The target is malate dehydrogenase from Campylobacterales, possibly just one domain of it: MAKKKEIIDFRNKNITYVLEGITYKVLLLNKANMNVELSCFEKEKFTQNKTIPFAHLPKSIKSLIKPNIK

The starting binder is a nanobody, numbered sequentially along its chain: QVQLVESGGGSVQAGGSLRLSCAASGQTFSVYIVGWFRQAPGKEREGVAALSIVFRKTYYADSVKGRFTVSLDNAKNTVYLQMNSLKPEDTALYYCAAGRYTGDDPLSESEYAYWGQGTQVTVSA

All structures and binding outcomes here come from computation, not from experiments.

## Mutant 1: Ala113Arg

Ala113, in the binder's CDR3, has no stable contact with the target. What is the expected affinity change for Ala113Arg?

None to speak of. The arginine finds no partner either, so its charge probably has nothing to act on. The starting design remains the running best.

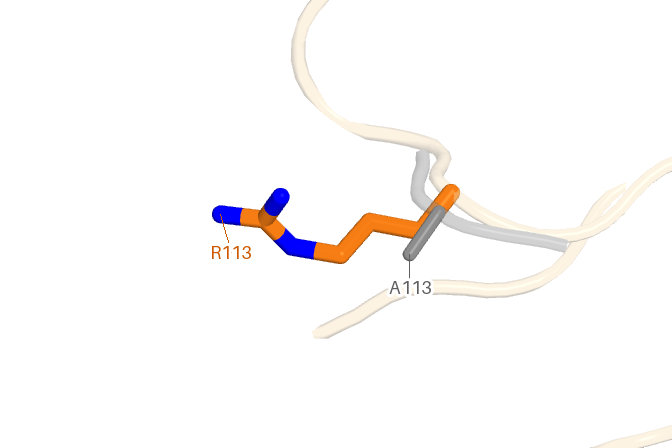
Ala113Arg, with no target residue near enough to draw; close-ups show old side chains in gray, new ones in orange and target residues in blue. Dashes in these pictures mark polar contacts in a single prediction; the text goes by what most predictions agree on, which may be fewer bonds.

## Mutant 2: Tyr32Val

The binder's Tyr32, in CDR1, rests against target strand residues Lys25, Ser39, Phe41 and Phe46 and hydrogen-bonds to Ser39. Does Tyr32Val compromise predicted binding relative to the running best?

Yes, severely, and no reliable bound structure emerges. Valine is short and has no hydroxyl, so it probably can neither span this patch nor reach the serine. Tyr32 stays.

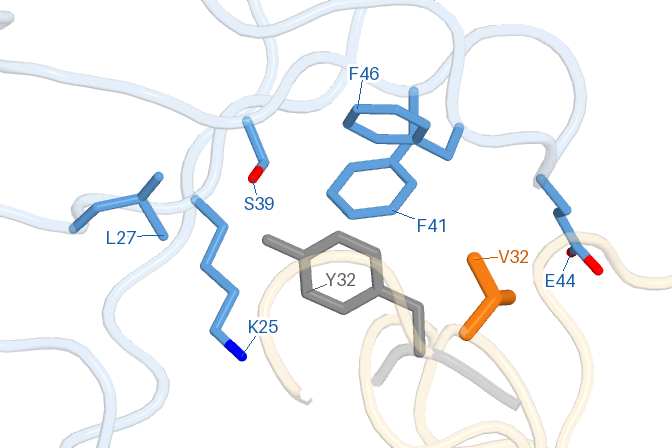
Tyr32Val with target Lys25, Ser39, Phe41 and Phe46.

## Mutant 3: Phe29Glu and Asp104Tyr

In the binder, Phe29 of CDR1 lies against the target's Arg11, and Asp104 of CDR3 forms a salt bridge with the target's Lys45. Is the binder predicted to be worse after Phe29Glu and Asp104Tyr?

Yes, much worse, and its placement on the target becomes uncertain. Losing a ring that can stack on arginine could hurt, as could losing the charge that pairs with lysine. This mutant cannot separate the two, and neither mutation is kept.

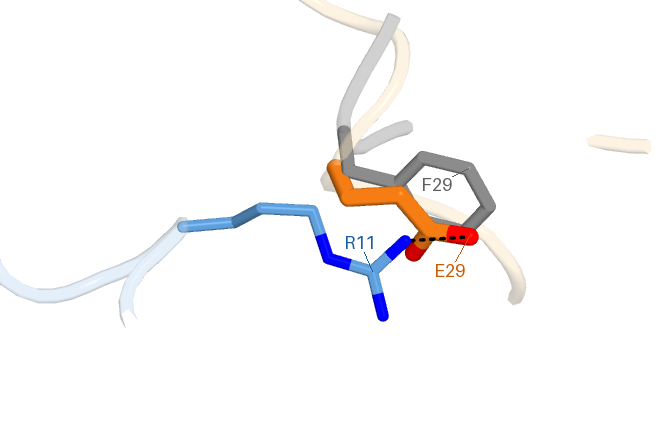
Phe29Glu with target Arg11.

## Mutant 4: Pro106Arg

Pro106, in the binder's CDR3, makes no lasting contact with the target. Does Pro106Arg weaken the modelled interaction?

No, the modelled interaction tightens. Arg106 forms a salt bridge with Glu44 in a target loop. The binder's Tyr59 now hydrogen-bonds to that glutamate and its Tyr101 leans on it, while Val54 gains a backbone hydrogen bond to the target's Asn14. A long, positive side chain seems to suit this acidic spot. This mutant becomes the running best.

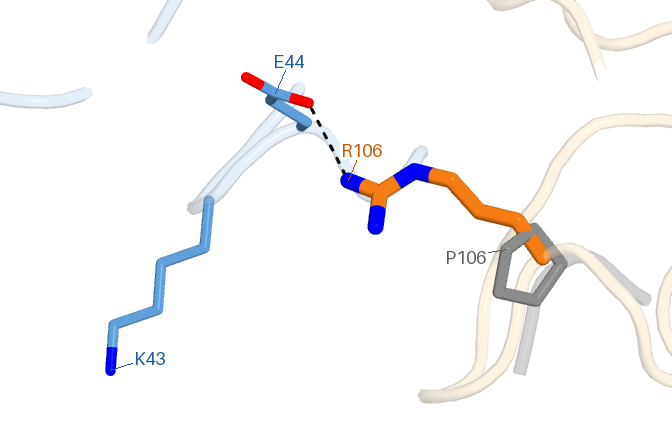
Pro106Arg with target Lys43 and Glu44.

## Mutant 5: Arg56Lys

The binder's Arg56, in CDR2, only grazes the target's Asn14. If we make Arg56Lys, do we lose predicted affinity?

No, predicted affinity holds. Lysine brushes Asn14 just as lightly, and so marginal a contact probably contributes little with either residue. The running best keeps Arg56.

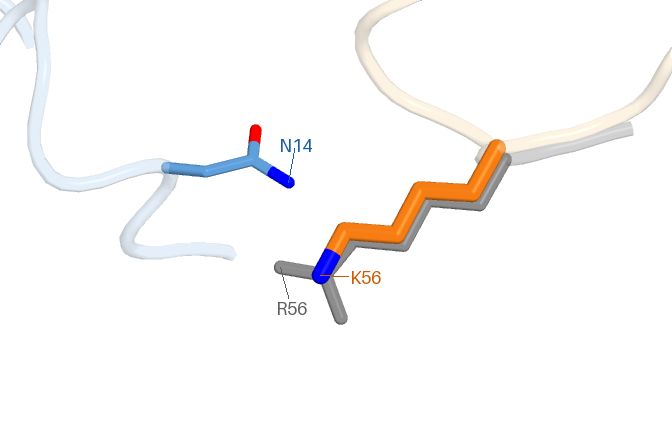
Arg56Lys with target Asn14.

## Mutant 6: Arg100Leu and Gly103Leu

In the binder's CDR3, Arg100 lies against the target's Phe46, and Gly103 just skims the target's Lys45. What is the expected affinity change with Arg100Leu and Gly103Leu?

A large decrease, with no dependable model of the complex. Leucine may be a poor substitute for arginine's long chain and flat, charged tip beside an aromatic ring. Replacing glycine could also crowd or strain the loop. Either could be responsible, and both mutations are dropped.

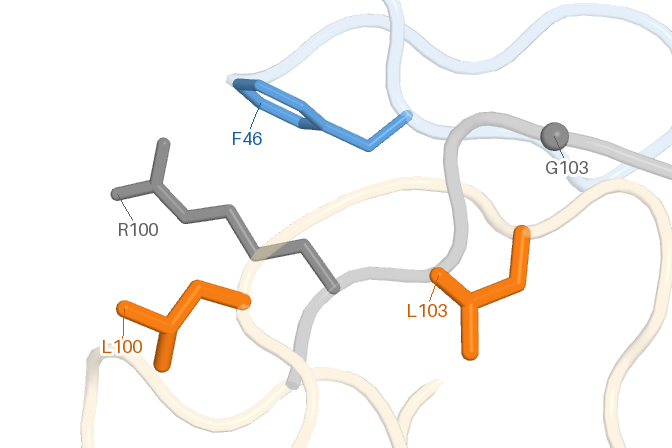
Arg100Leu and Gly103Leu, laid onto the earlier design's pose, with target Phe46.

## Mutant 7: Val54Tyr

Val54, in the binder's CDR2, touches the target's Phe41 and makes a backbone hydrogen bond to its Asn14. Does Val54Tyr compromise predicted binding?

Yes, heavily, and the binder can no longer be placed with confidence. A compact hydrophobic side chain appears to fit beside Phe41, whereas tyrosine is probably too bulky and may push the loop away. Val54 stays.

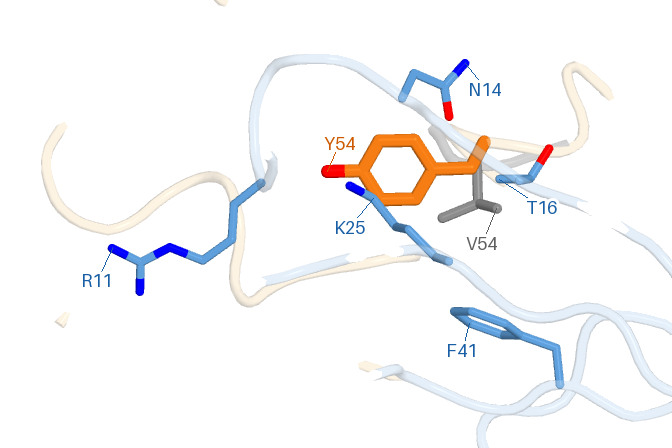
Val54Tyr with target Arg11, Asn14, Thr16, Lys25 and Phe41.

## Mutant 8: Thr102Pro

The binder's Thr102, in CDR3, sits against the target's Phe46. Does Thr102Pro make for a worse binder in the predictions?

Yes, a far worse one. Pro102 makes a backbone-to-backbone hydrogen bond with Phe46, and the binder's Tyr101, Asp104 and Arg106 pick up contacts too. However, its Arg100 leaves Phe46, Tyr101 comes off the target's Glu44, and Val54 loses its bond to the target's Asn14. Proline's rigid backbone probably reshapes CDR3, and the new contacts apparently fail to compensate. Thr102 is retained.

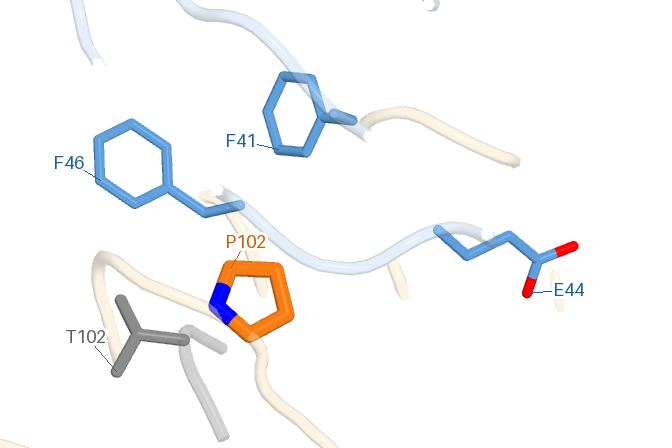
Thr102Pro, with the old binder laid onto the new pose, beside target Phe41, Glu44 and Phe46.

## Mutant 9: Ser30Tyr and Tyr101Gly

The binder's Ser30, in CDR1, has no regular partner on the target. Its Tyr101, in CDR3, rests on target Glu44 and Lys45 and shares a backbone-to-backbone hydrogen bond with Phe46. Do Ser30Tyr and Tyr101Gly weaken the modelled interaction?

No, it is predicted to strengthen. Tyr30 hydrogen-bonds to the target's Arg11 and nestles against both Arg11 and Leu27. Gly101 gives up the side-chain contacts but keeps the backbone bond. The binder's Tyr59 loses its bond to Glu44, and Arg106 trades its salt bridge for a hydrogen bond to the Glu44 backbone.

The added CDR1 contacts are a plausible source of the gain, though neither mutation is tested alone. Both are carried forward in the new running best.

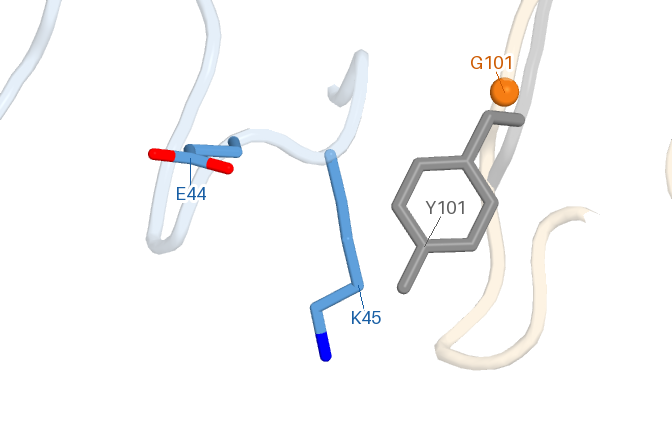
Tyr101Gly with target Glu44 and Lys45.

## Mutant 10: Ile53Arg and Glu111Asp

The binder's Ile53, in CDR2, hardly reaches the target's Asn14, and its Glu111, in CDR3, has no consistent target contact. If we make Ile53Arg and Glu111Asp, do we lose predicted affinity?

No, it stays about level. Arg53 makes a backbone hydrogen bond to Asn14, while Asp111 remains without a partner. An extra bond at the edge of the site may simply be worth little. Neither mutation is adopted.

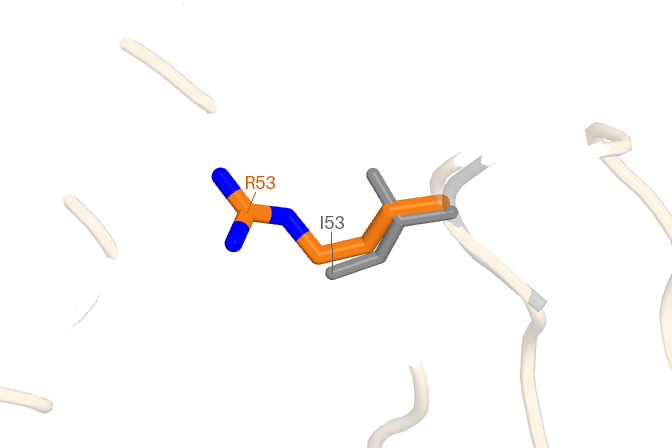
Ile53Arg, with no target residue near enough to draw.

## Mutant 11: Ile53Arg and Arg56Gly

Ile53 and Arg56, both in the binder's CDR2, each make only glancing contact with the target's Asn14. What affinity change is expected from Ile53Arg with Arg56Gly?

Hardly any. This time Arg53 merely brushes Asn14, and Gly56 has no stable contact. Together with the earlier changes at these positions, this suggests that neither side chain carries much of the interface. The running best is unchanged.

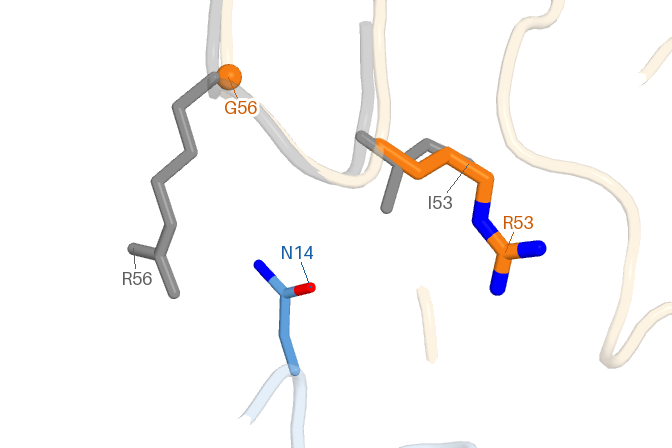
Ile53Arg and Arg56Gly with target Asn14.

## Mutant 12: Glu109Pro

Glu109, in the binder's CDR3, does not consistently touch the target. Does Glu109Pro compromise predicted binding?

No, it roughly matches the running best. Pro109 does not engage the target either. Unlike position 102, this part of the loop seems to tolerate proline, probably because it lies outside the contact surface. The mutation is not kept.

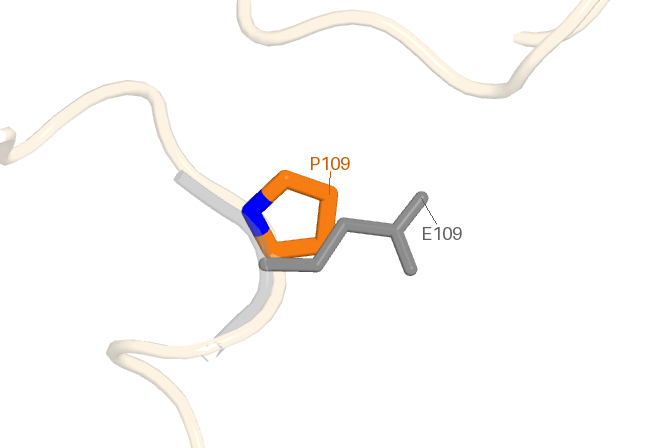
Glu109Pro, with no target residue near enough to draw.

## Mutant 13: Arg100Ile and Gly101Glu

Two binder CDR3 residues meet the target's Phe46: Arg100 rests against it, and Gly101 hydrogen-bonds to it backbone to backbone. Is the binder expected to be worse after Arg100Ile and Gly101Glu?

Yes, by a wide margin, and no trustworthy complex is predicted. Both mutants that replace Arg100 with a branched hydrophobic residue fare badly, which hints that the arginine matters, but each has a second mutation. Here, Glu101 might also be repelled by the target's Glu44. Both changes are discarded.

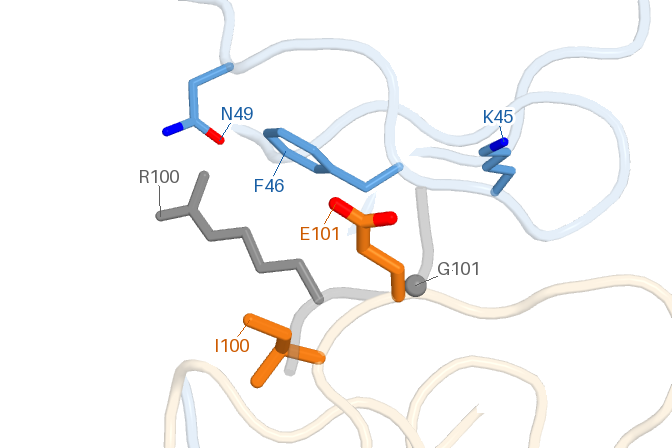
Arg100Ile and Gly101Glu with target Lys45, Phe46 and Asn49.

## Mutant 14: Arg106Ser

The binder's Arg106, in CDR3, now hydrogen-bonds to the backbone of the target's Glu44. Does Arg106Ser weaken the modelled interaction?

Yes, greatly, leaving the binding arrangement uncertain. Serine is uncharged and probably too short to reach Glu44. Proline also made no contact from here and did less well than arginine, so length and positive charge seem useful even without a salt bridge. Arg106 stays.

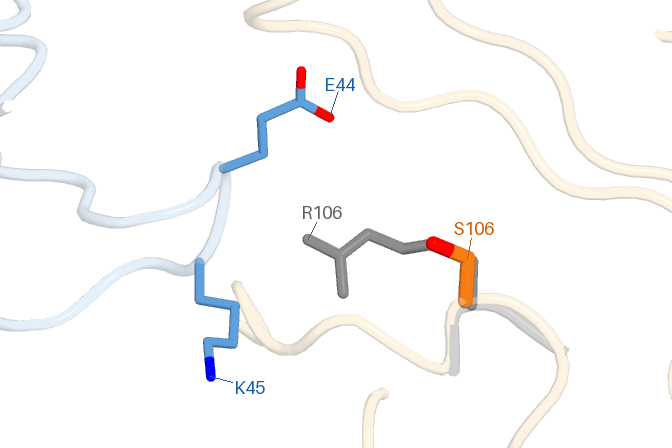
Arg106Ser, laid onto the earlier design's pose, with target Glu44 and Lys45.

## Mutant 15: Tyr32Ala and Arg56Glu

The binder's Tyr32, in CDR1, covers target Lys25, Ser39, Phe41 and Phe46 and hydrogen-bonds to Ser39. Its Arg56, in CDR2, scarcely touches target Asn14. If we make Tyr32Ala and Arg56Glu, do we lose predicted affinity?

Yes, it falls steeply. Ala32 reaches only Phe41. Glu56 hydrogen-bonds to Asn14 and the binder's Tyr30 to the target's Glu37, but Val54 loses its backbone bond to Asn14. Given the Tyr32Val result, the missing tyrosine is the likelier cause, although Glu56 may contribute. The running best stands.

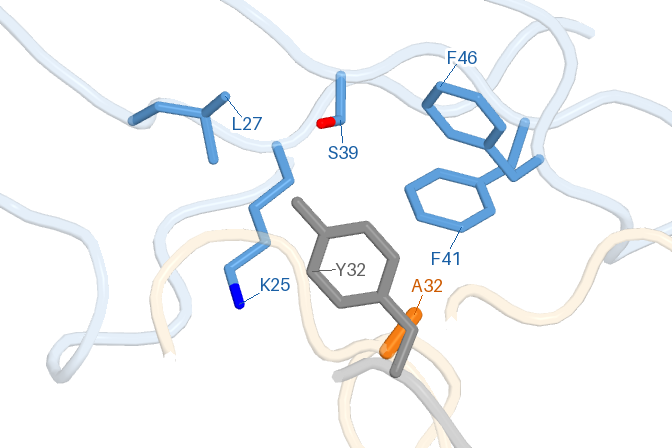
Tyr32Ala with target Lys25, Ser39, Phe41 and Phe46.

## Mutant 16: Phe29Trp and Tyr32Leu

In the binder's CDR1, Phe29 leans on the target's Arg11, while Tyr32 spans target Lys25, Ser39, Phe41 and Phe46 and bonds to Ser39. What is the expected affinity change with Phe29Trp and Tyr32Leu?

A large decrease. Trp29 still lies against Arg11, but Leu32 touches only Phe41, and the binder's Tyr30 loses contact with the target's Leu27. As with valine and alanine, a greasy side chain at 32 seems unable to replace tyrosine's ring and hydroxyl. Tryptophan's own effect is unresolved, and neither mutation is kept.

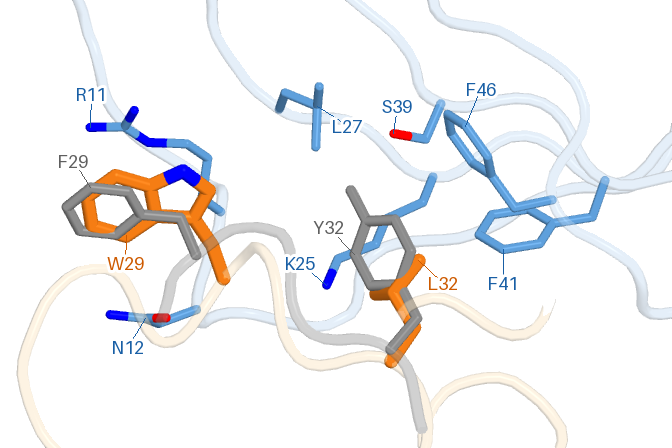
Phe29Trp and Tyr32Leu with target Arg11, Lys25, Ser39, Phe41 and Phe46.

## What the predictions favor

The best design overall is mutant 9, which carries Ser30Tyr, Tyr101Gly and Pro106Arg. It is predicted to bind far better than the starting design, and its modelled interface is moderately confident.

Its sequence is: QVQLVESGGGSVQAGGSLRLSCAASGQTFYVYIVGWFRQAPGKEREGVAALSIVFRKTYYADSVKGRFTVSLDNAKNTVYLQMNSLKPEDTALYYCAAGRGTGDDRLSESEYAYWGQGTQVTVSA

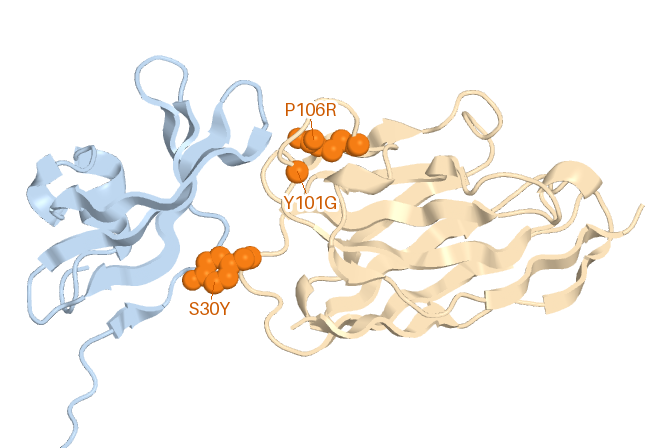
The final complex, with the target in pale blue, the binder in pale orange and side chains that differ from the start as orange spheres.

On the target strands around Phe41, the predictions favor tyrosine at binder position 32, where it can cover several residues and bond to Ser39. Beside it they favor a compact residue such as Val54. The binder's Phe55 also lies on target Thr23, Phe41 and Glu44, though it is never varied. At the target's Arg11, the best design places two aromatic rings, Phe29 and Tyr30.

Along the target's Glu44 to Phe46 stretch, the predictions favor complementary charges and backbone pairing. The binder's Arg106 and the unvaried Lys57 meet Glu44, and Asp104 pairs with Lys45. Arg100 and Thr102 flank Phe46, while position 101 bonds to it through the backbone, for which glycine suffices. The support for Phe29, Arg100 and Asp104 is less firm, because each is changed only alongside another residue.

In the binder, the predictions argue against smaller aliphatic residues at 32, a bulky ring at 54, proline at 102 and a short, neutral residue at 106. Positions 53, 56, 109, 111 and 113 offer no predicted gain with the residues tried.